Scientist: What does the target's surface look like where the binder sits?

Colleague: It is mostly helical. Greasy side chains lie among many charged ones, both acidic and basic, with a few polar residues between. A binder has to cover the greasy parts and answer the charges. The target is the flagellar protein FliT from Priestia, possibly a single domain of it.

Scientist: Here are the sequences, starting with the target.

Target, FliT: MNAVKEAYKLTLKLQQELSQKEHDRDKHIQNIEQLLNDRDIAIKLIKPPFLAEEKELGREMVKLNDSIDEKLREIRFNISKDIKALKNRERGQNRYVNPYGIESHDGTFYDKRK

Starting binder, a 74-residue minibinder: MNDELELLIVTFKLIQLRLEALFLKVPPSEMKEELRKMKETASEPAREKIEKFEENFEDLFEYAEEEEEEEEEQ

Predicted starting complex, target first:
Amino acid sequence: MNAVKEAYKLTLKLQQELSQKEHDRDKHIQNIEQLLNDRDIAIKLIKPPFLAEEKELGREMVKLNDSIDEKLREIRFNISKDIKALKNRERGQNRYVNPYGIESHDGTFYDKRK
Amino acid sequence: MNDELELLIVTFKLIQLRLEALFLKVPPSEMKEELRKMKETASEPAREKIEKFEENFEDLFEYAEEEEEEEEEQ
Repeated sequence: MNAVKEAYKLTLKLQQELSQKEHDRDKHIQNIEQLLNDRDIAIKLIKPPFLAEEKELGREMVKLNDSIDEKLREIRFNISKDIKALKNRERGQNRYVNPYGIESHDGTFYDKRK
Repeated sequence: MNDELELLIVTFKLIQLRLEALFLKVPPSEMKEELRKMKETASEPAREKIEKFEENFEDLFEYAEEEEEEEEEQ
């Protein structure tokens, strides 16, 4: 069983899942979570030394991960935004909001740390 | 649901760091700094994942450094 090849297959499946336009958000997130967990298991089994094919697949996985990371952050941002809107309307104009920014941070504080 | 997504994103980033250590020549100091930043903003469950990852992370740096030296010798 080659852990690098298995992790690569799961990375492709994860990218495919993130490219789907699904209206059932809960099922979409469950699929993403399952793929991430399966990939995590496979990647933890990866260890040197590596064959040339494994090095190439590893480099490809890192490239694919960049786009996957961007889409995961977009999904989190959109969900946090929707949750915040629902809380505001549910409370009638009660402005109780968690200011610690579960989304991209109220994140301006952390962005300014550069 | 938002906390679950935090854990998913943190787990994904930790895996990316592992792959970068194994397959790319990213400096160890840069990766350690990223872990420190992640812990600063992490919830308690996410911090536990990061700390568990760190227990095995130094081994990955040793392998990456050893492989780099062999390339130079050839």

Colleague: One caution: every structure and every effect on binding here is computed, read from how a structure prediction model rates the interface, and none is measured.

Scientist: Quick sanity check on E6Y/I9L/F23N, all in the binder's first helix: gain, loss, or wash?

Colleague: A predicted loss, so the starting design stays the parent. The model cannot settle on a way of docking either version, so there are no contacts to explain the result. Chemically, the biggest change is at binder Phe23, where a large aromatic gives way to a small polar Asn.

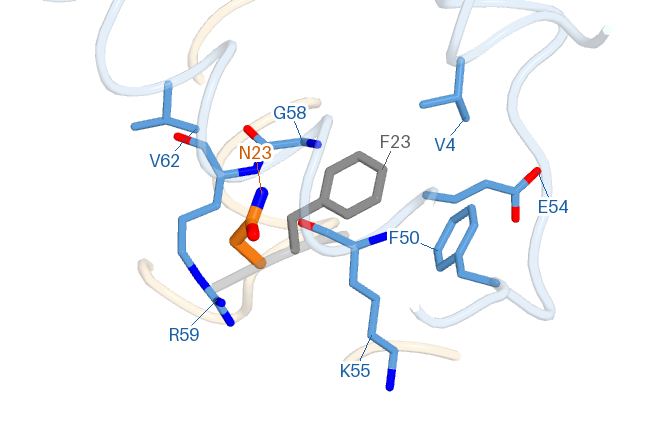
F23N, with the old side chain gray, the new one orange and target residues Val4, Phe50, Glu54, Lys55, Gly58, Arg59 and Val62 blue. Throughout, dashed lines are the polar contacts of just the one model drawn; the discussion ignores those that don't recur across predictions.

Scientist: What is the expected affinity change for L5V/F23I/L24Q? Leu24 is in the loop after that helix.

Colleague: A decrease, by the prediction, and the parent is unchanged. Again neither version docks reliably, so the contacts are silent. Val and Ile keep their positions greasy, while Gln makes position 24 polar, but nothing separates the three mutations.

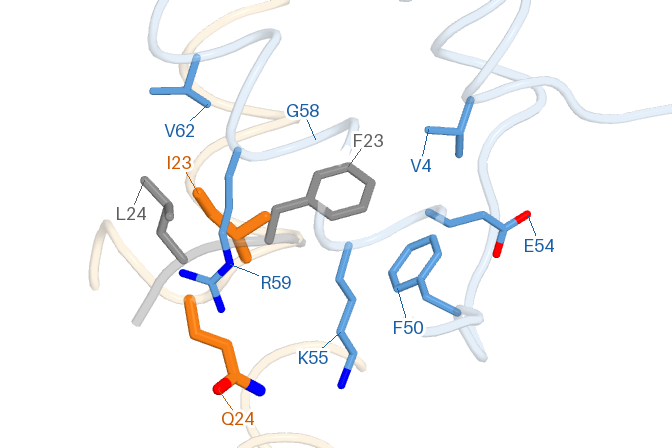
F23I and L24Q, drawn with target residues Val4, Phe50, Glu54, Lys55, Gly58, Arg59 and Val62.

Scientist: What consequence does L19K/F23K have for the binding of the binder to the target?

Colleague: Binding is predicted to become weaker, and the parent stays. Two greasy side chains on the first helix become positively charged together. Without a trustworthy pose before or after, the cause remains open.

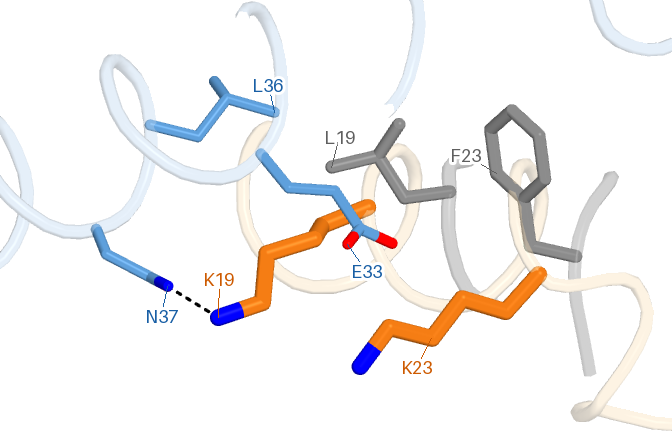
L19K and F23K, with the old binder laid onto the new pose, near target residues Glu33, Leu36 and Asn37.

Scientist: If F12S were made, would binding to the target suffer?

Colleague: No, it is predicted to improve, and F12S joins the parent. Phe12 has no dependable contacts to compare, but now a pose emerges. Ser12, midway along the first helix, hydrogen-bonds to target Arg39 through its backbone, and also to Arg39 and Asn65. A small polar side chain plausibly suits these polar neighbors better than a bulky aromatic.

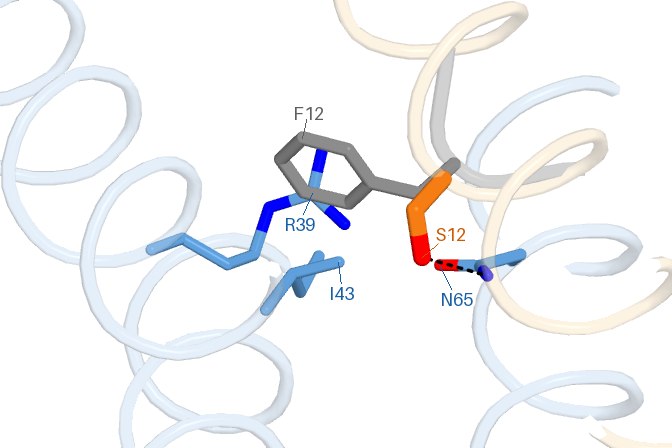
F12S, with the old binder laid onto the new pose, beside target residues Arg39, Ile43 and Asn65.

Scientist: Is I15L/E67V deleterious to binding of the target? One is on the first helix, the other on the third.

Colleague: No; it is predicted to be advantageous, and both mutations carry forward. Ile15 lies against target Arg39, Asn65, Ile68 and Asp69; Leu15 keeps only Asn65 and Ile68. Glu67 has no steady contact, and Val67 merely grazes Lys87. The pose shifts, bringing binder Leu19 against target Ile32. These contacts don't clearly account for the gain.

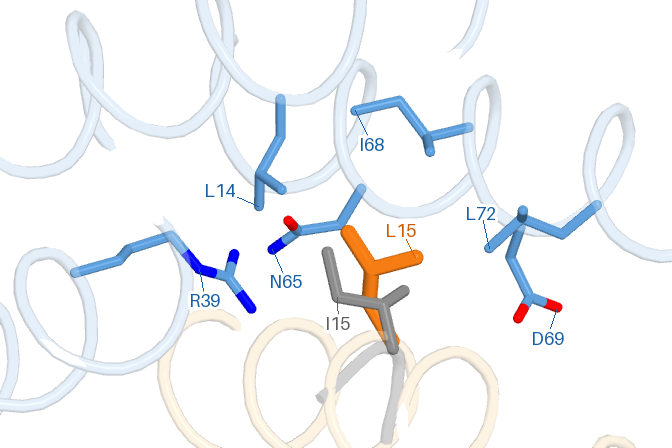
I15L, with target residues Leu14, Arg39, Asn65, Ile68, Asp69 and Leu72.

Scientist: Suppose S12A/R18Q/F23K were introduced into the binder's first helix. What would happen to its binding?

Colleague: It would likely improve, the model predicts, and this becomes the parent. Ala12 gives up Ser12's hydrogen bonds and lightly touches Arg39, Ile43 and Asn65. Arg18 pairs with target Asp69; Gln18 swaps that salt bridge for hydrogen bonds to Asp69 and Arg76, still resting on Leu72. Phe23 lies against target Leu18, Ile29, Ile32 and Ile79, whereas Lys23 contacts Ile29 and forms a salt bridge with Glu33. That pairing of opposite charges may help, but the pose also moves, and no single mutation can claim the gain.

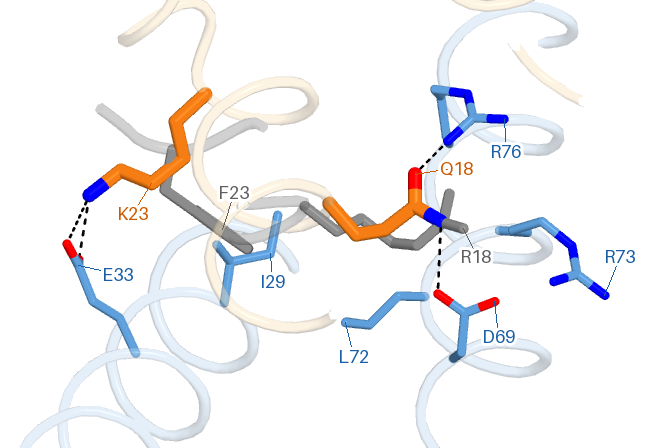
R18Q and F23K, with the old binder laid onto the new pose, near target residues Ile29, Glu33, Asp69, Leu72, Arg73 and Arg76.

Scientist: Quick sanity check on A12I/K23T/K49N: gain, loss, or wash?

Colleague: A large predicted loss, so the parent stays. In the parent, Lys23 pairs with target Glu33, and Lys49 on the third helix pairs with Asp66. Thr and Asn carry no charge to replace those salt bridges, which probably hurts. Ile12 is also bulkier than Ala12, and the docking is no longer reliable, so the blame can't be divided.

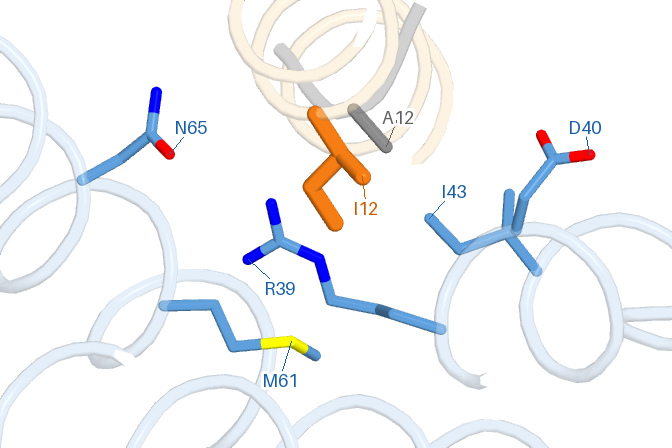
A12I, with target residues Arg39, Asp40, Ile43, Met61 and Asn65.

Scientist: What is the expected affinity change for L19E/N56A?

Colleague: A large decrease is predicted, and the parent is kept. Leu19 rests on target Glu33 and Leu36; Glu19 would bring a negative charge towards Glu33, a likely source of repulsion. Asn56, on the third helix, only brushes Arg73. The model loses its clear pose, and the mutations are not tested apart.

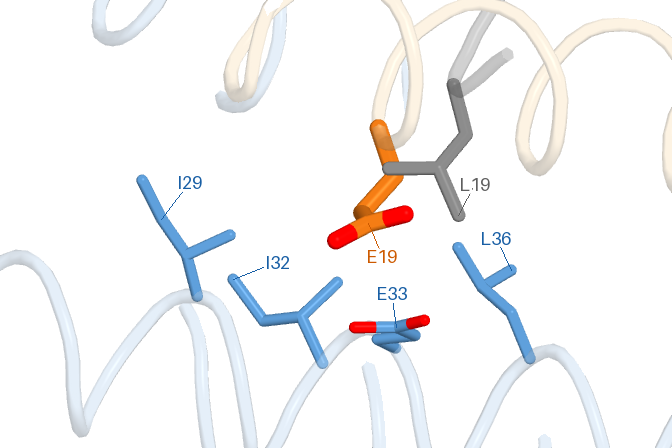
L19E, with target residues Ile29, Ile32, Glu33 and Leu36.

Scientist: What consequence does L15Q, on its own, have for the binding of the binder to the target?

Colleague: Binding is predicted to become much weaker, so Leu15 stays in the parent. Leu15 covers target Leu36, Asn65, Ile68 and Asp69. Gln15 touches Leu36 and Leu72 and hydrogen-bonds to Arg39 and Asp69, but loses Ile68. As the pose shifts, Thr11's hydrogen bond to Asn65 goes, as do Gln18's to Asp69 and Arg76. The new polar contacts apparently don't repay the loss of a greasy side chain here.

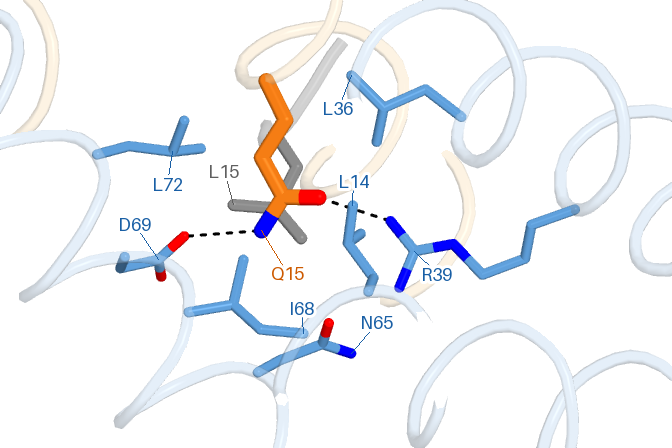
L15Q, with target residues Leu14, Leu36, Arg39, Asn65, Ile68, Asp69 and Leu72.

Scientist: If N2H/Y63K were made, would binding to the target suffer?

Colleague: Yes, it is predicted to suffer, and the parent stands. Residue 2 has no steady contact either way. Tyr63, on the third helix, lies against target Arg76 and Ile79; Lys63 just grazes Lys84, another positive charge, so it seems a poor replacement. The pose shifts too, and binder Leu7 loses target Val62.

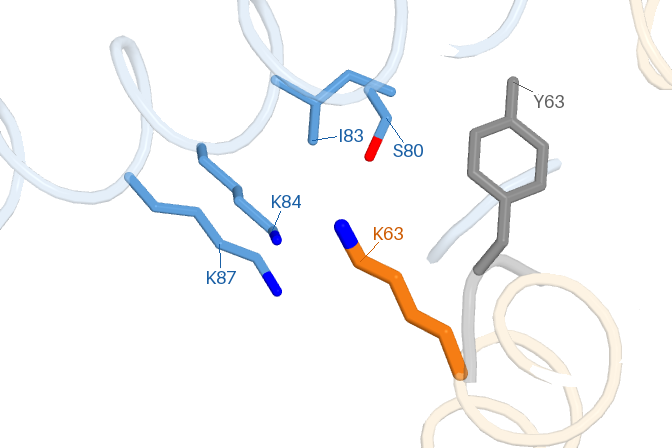
Y63K, with the old binder laid onto the new pose, near target residues Ser80, Ile83, Lys84 and Lys87.

Scientist: Is T11K/A12S deleterious to binding of the target?

Colleague: Yes, strongly so by the prediction, and neither mutation is kept. Thr11 hydrogen-bonds to target Asn65 and rests against it, while Ala12 has only light contacts. The new pose is not dependable. Ser12 has already worked in an earlier parent, so the long, charged Lys11 is the likelier culprit, though this step doesn't isolate it.

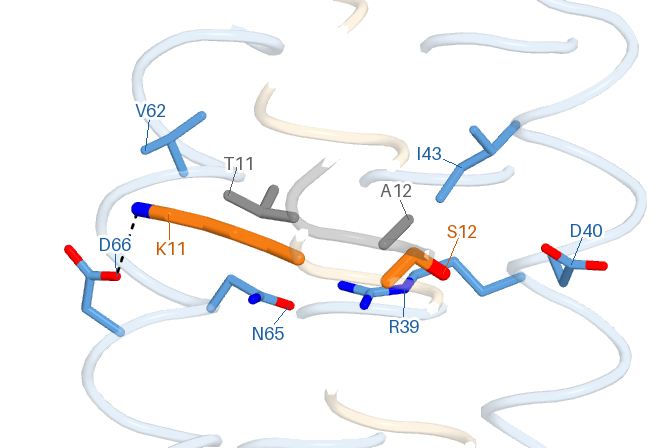
T11K and A12S, with target residues Arg39, Asp40, Ile43, Val62, Asn65 and Asp66.

Scientist: Suppose N2D/L8W/L19V were introduced into the binder. What would happen to its binding?

Colleague: It would probably weaken a great deal, the model predicts, so the parent remains. Leu8 lies on target Ile43 and Met61, and Leu19 on Glu33 and Leu36. Trp8 is much larger and Val19 smaller, so either may fit badly. Asn2 has no steady contact to lose. With no reliable new pose, the cause stays shared.

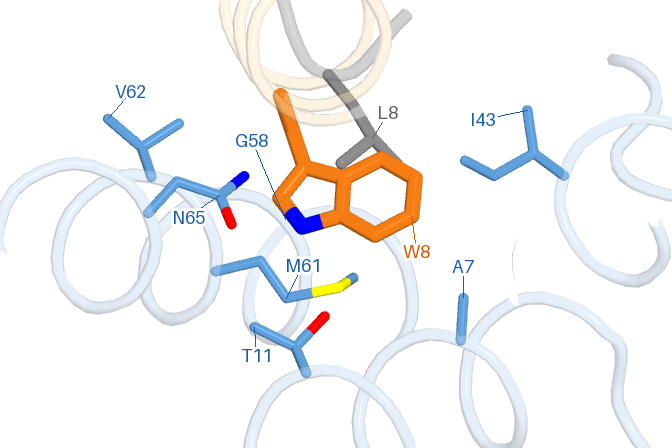
L8W, with target residues Ala7, Thr11, Ile43, Gly58, Met61, Val62 and Asn65.

Scientist: Quick sanity check on L15F/L22F/E69K: gain, loss, or wash?

Colleague: A large predicted loss; the parent is unchanged. Leu22 sits among target Ile29, Ile75, Arg76 and Ile79, and Leu15 covers Leu36 and Ile68. Both become bulkier aromatics. On the third helix, Glu69 pairs with target Lys87, and Lys69 would set two positive charges against each other, which may contribute. The docking becomes uncertain, so the shares are unknown.

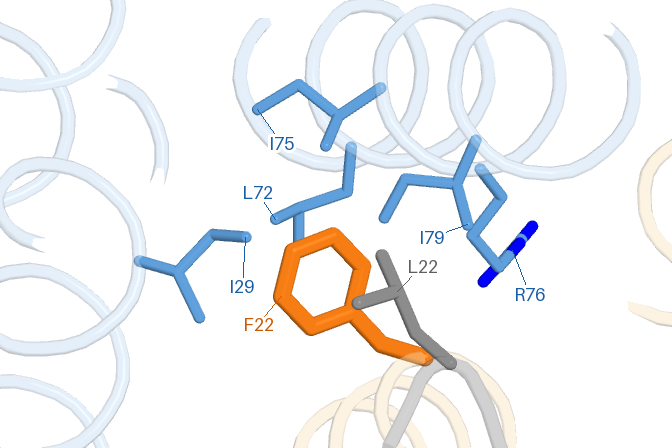
L22F, with target residues Ile29, Leu72, Ile75, Arg76 and Ile79.

Scientist: What is the expected affinity change for L15F/E69G?

Colleague: Again a large decrease is predicted, and the parent holds. Leu22 is untouched this time, so L22F isn't needed for a loss of this kind. Phe15 is bulkier than Leu15, and Gly69 cannot form the salt bridge with target Lys87. Either could matter; the model offers no firm pose to decide.

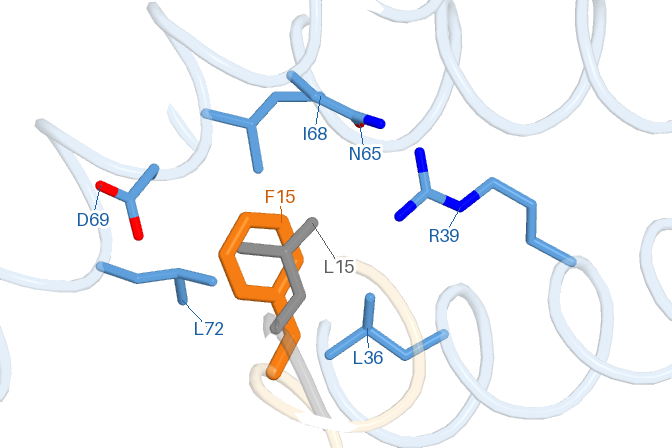
L15F, with target residues Leu36, Arg39, Asn65, Ile68, Asp69 and Leu72.

Scientist: What consequence does M1S/L5M/Q16L have for the binding of the binder to the target?

Colleague: Binding is predicted to become stronger, and all three mutations enter the parent. Leu5 lies on target Ile46 and Phe50; Met5 reaches Val4, Phe50, Glu54 and Gly58. Gln16 only skims Leu36, Asn37 and Asp40, whereas Leu16 rests firmly on Leu36 and Asp40. Ser1 barely meets Lys55. Greasy Leu16 beside Leu36 is a plausible help, but the credit is shared.

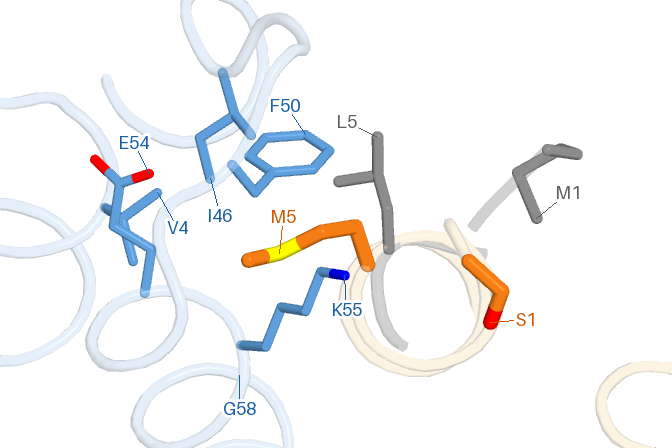
M1S and L5M, with target residues Val4, Ile46, Phe50, Glu54, Lys55 and Gly58.

Scientist: If A12S/F61A were made, would binding to the target suffer?

Colleague: No, it is predicted to improve, and this becomes the parent. Ser12 regains hydrogen bonds to target Arg39 and Asn65, a likely benefit over Ala12's light touch. Residue 61, on the third helix, has no steady contact before or after. Elsewhere the changes are mixed: Leu22 gains Leu72, but binder Lys25 loses its salt bridge with Glu33. F61A's share is unknown.

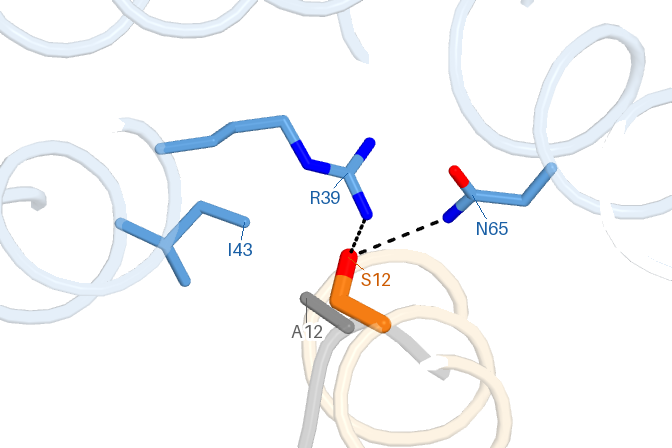
A12S, with target residues Arg39, Ile43 and Asn65.

Scientist: So which design is best overall?

Colleague: This latest parent. It is predicted to bind far better than the starting design, with a confident interface. Whether it really binds is unknown.

Final binder: SNDEMELLIVTSKLLLLQLEALKLKVPPSEMKEELRKMKETASEPAREKIEKFEENFEDLAEYAEEVEEEEEEQ

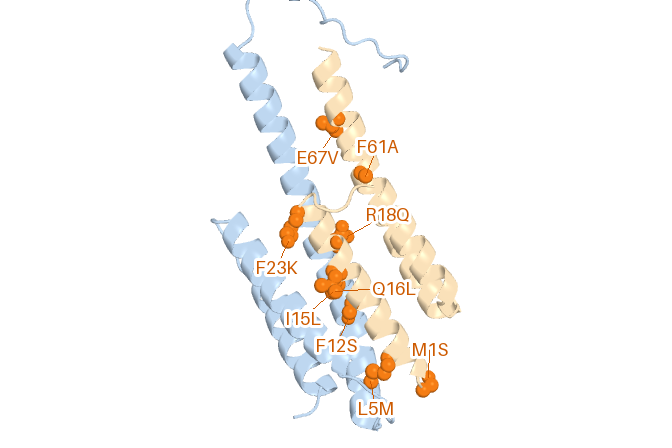
The whole final complex, with the target pale blue, the binder pale orange, and side chains that differ from the start shown as orange spheres.

Scientist: What, then, does this target want from a binder?

Colleague: The predictions favor a first helix with a greasy face and polar or charged residues at chosen points. Leu15 is the clearest case: Gln alone is heavily penalized there, and Phe fails in both combinations tried. Leu8, Leu19 and Leu22 also cover greasy target surface, and every replacement tried at them fails, though always in company. Met5 and Leu16 look favorable, with shared credit.

Position 12 favors something small, ideally Ser facing Arg39 and Asn65; Ala is tolerated in one improved combination. Thr11 and Gln18 add hydrogen bonds. Lys23 suits Glu33 and Lys49 suits Asp66, although F23K fails alongside L19K, so context matters. On the third helix, Phe57, Leu60 and Tyr63 cover Arg76 and Phe77, which favors keeping them aromatic or greasy.

What to avoid, then, is a polar side chain at 15, and, with less certainty, charge at 19, bulk at 12 or 15, and Lys at 11 or 63.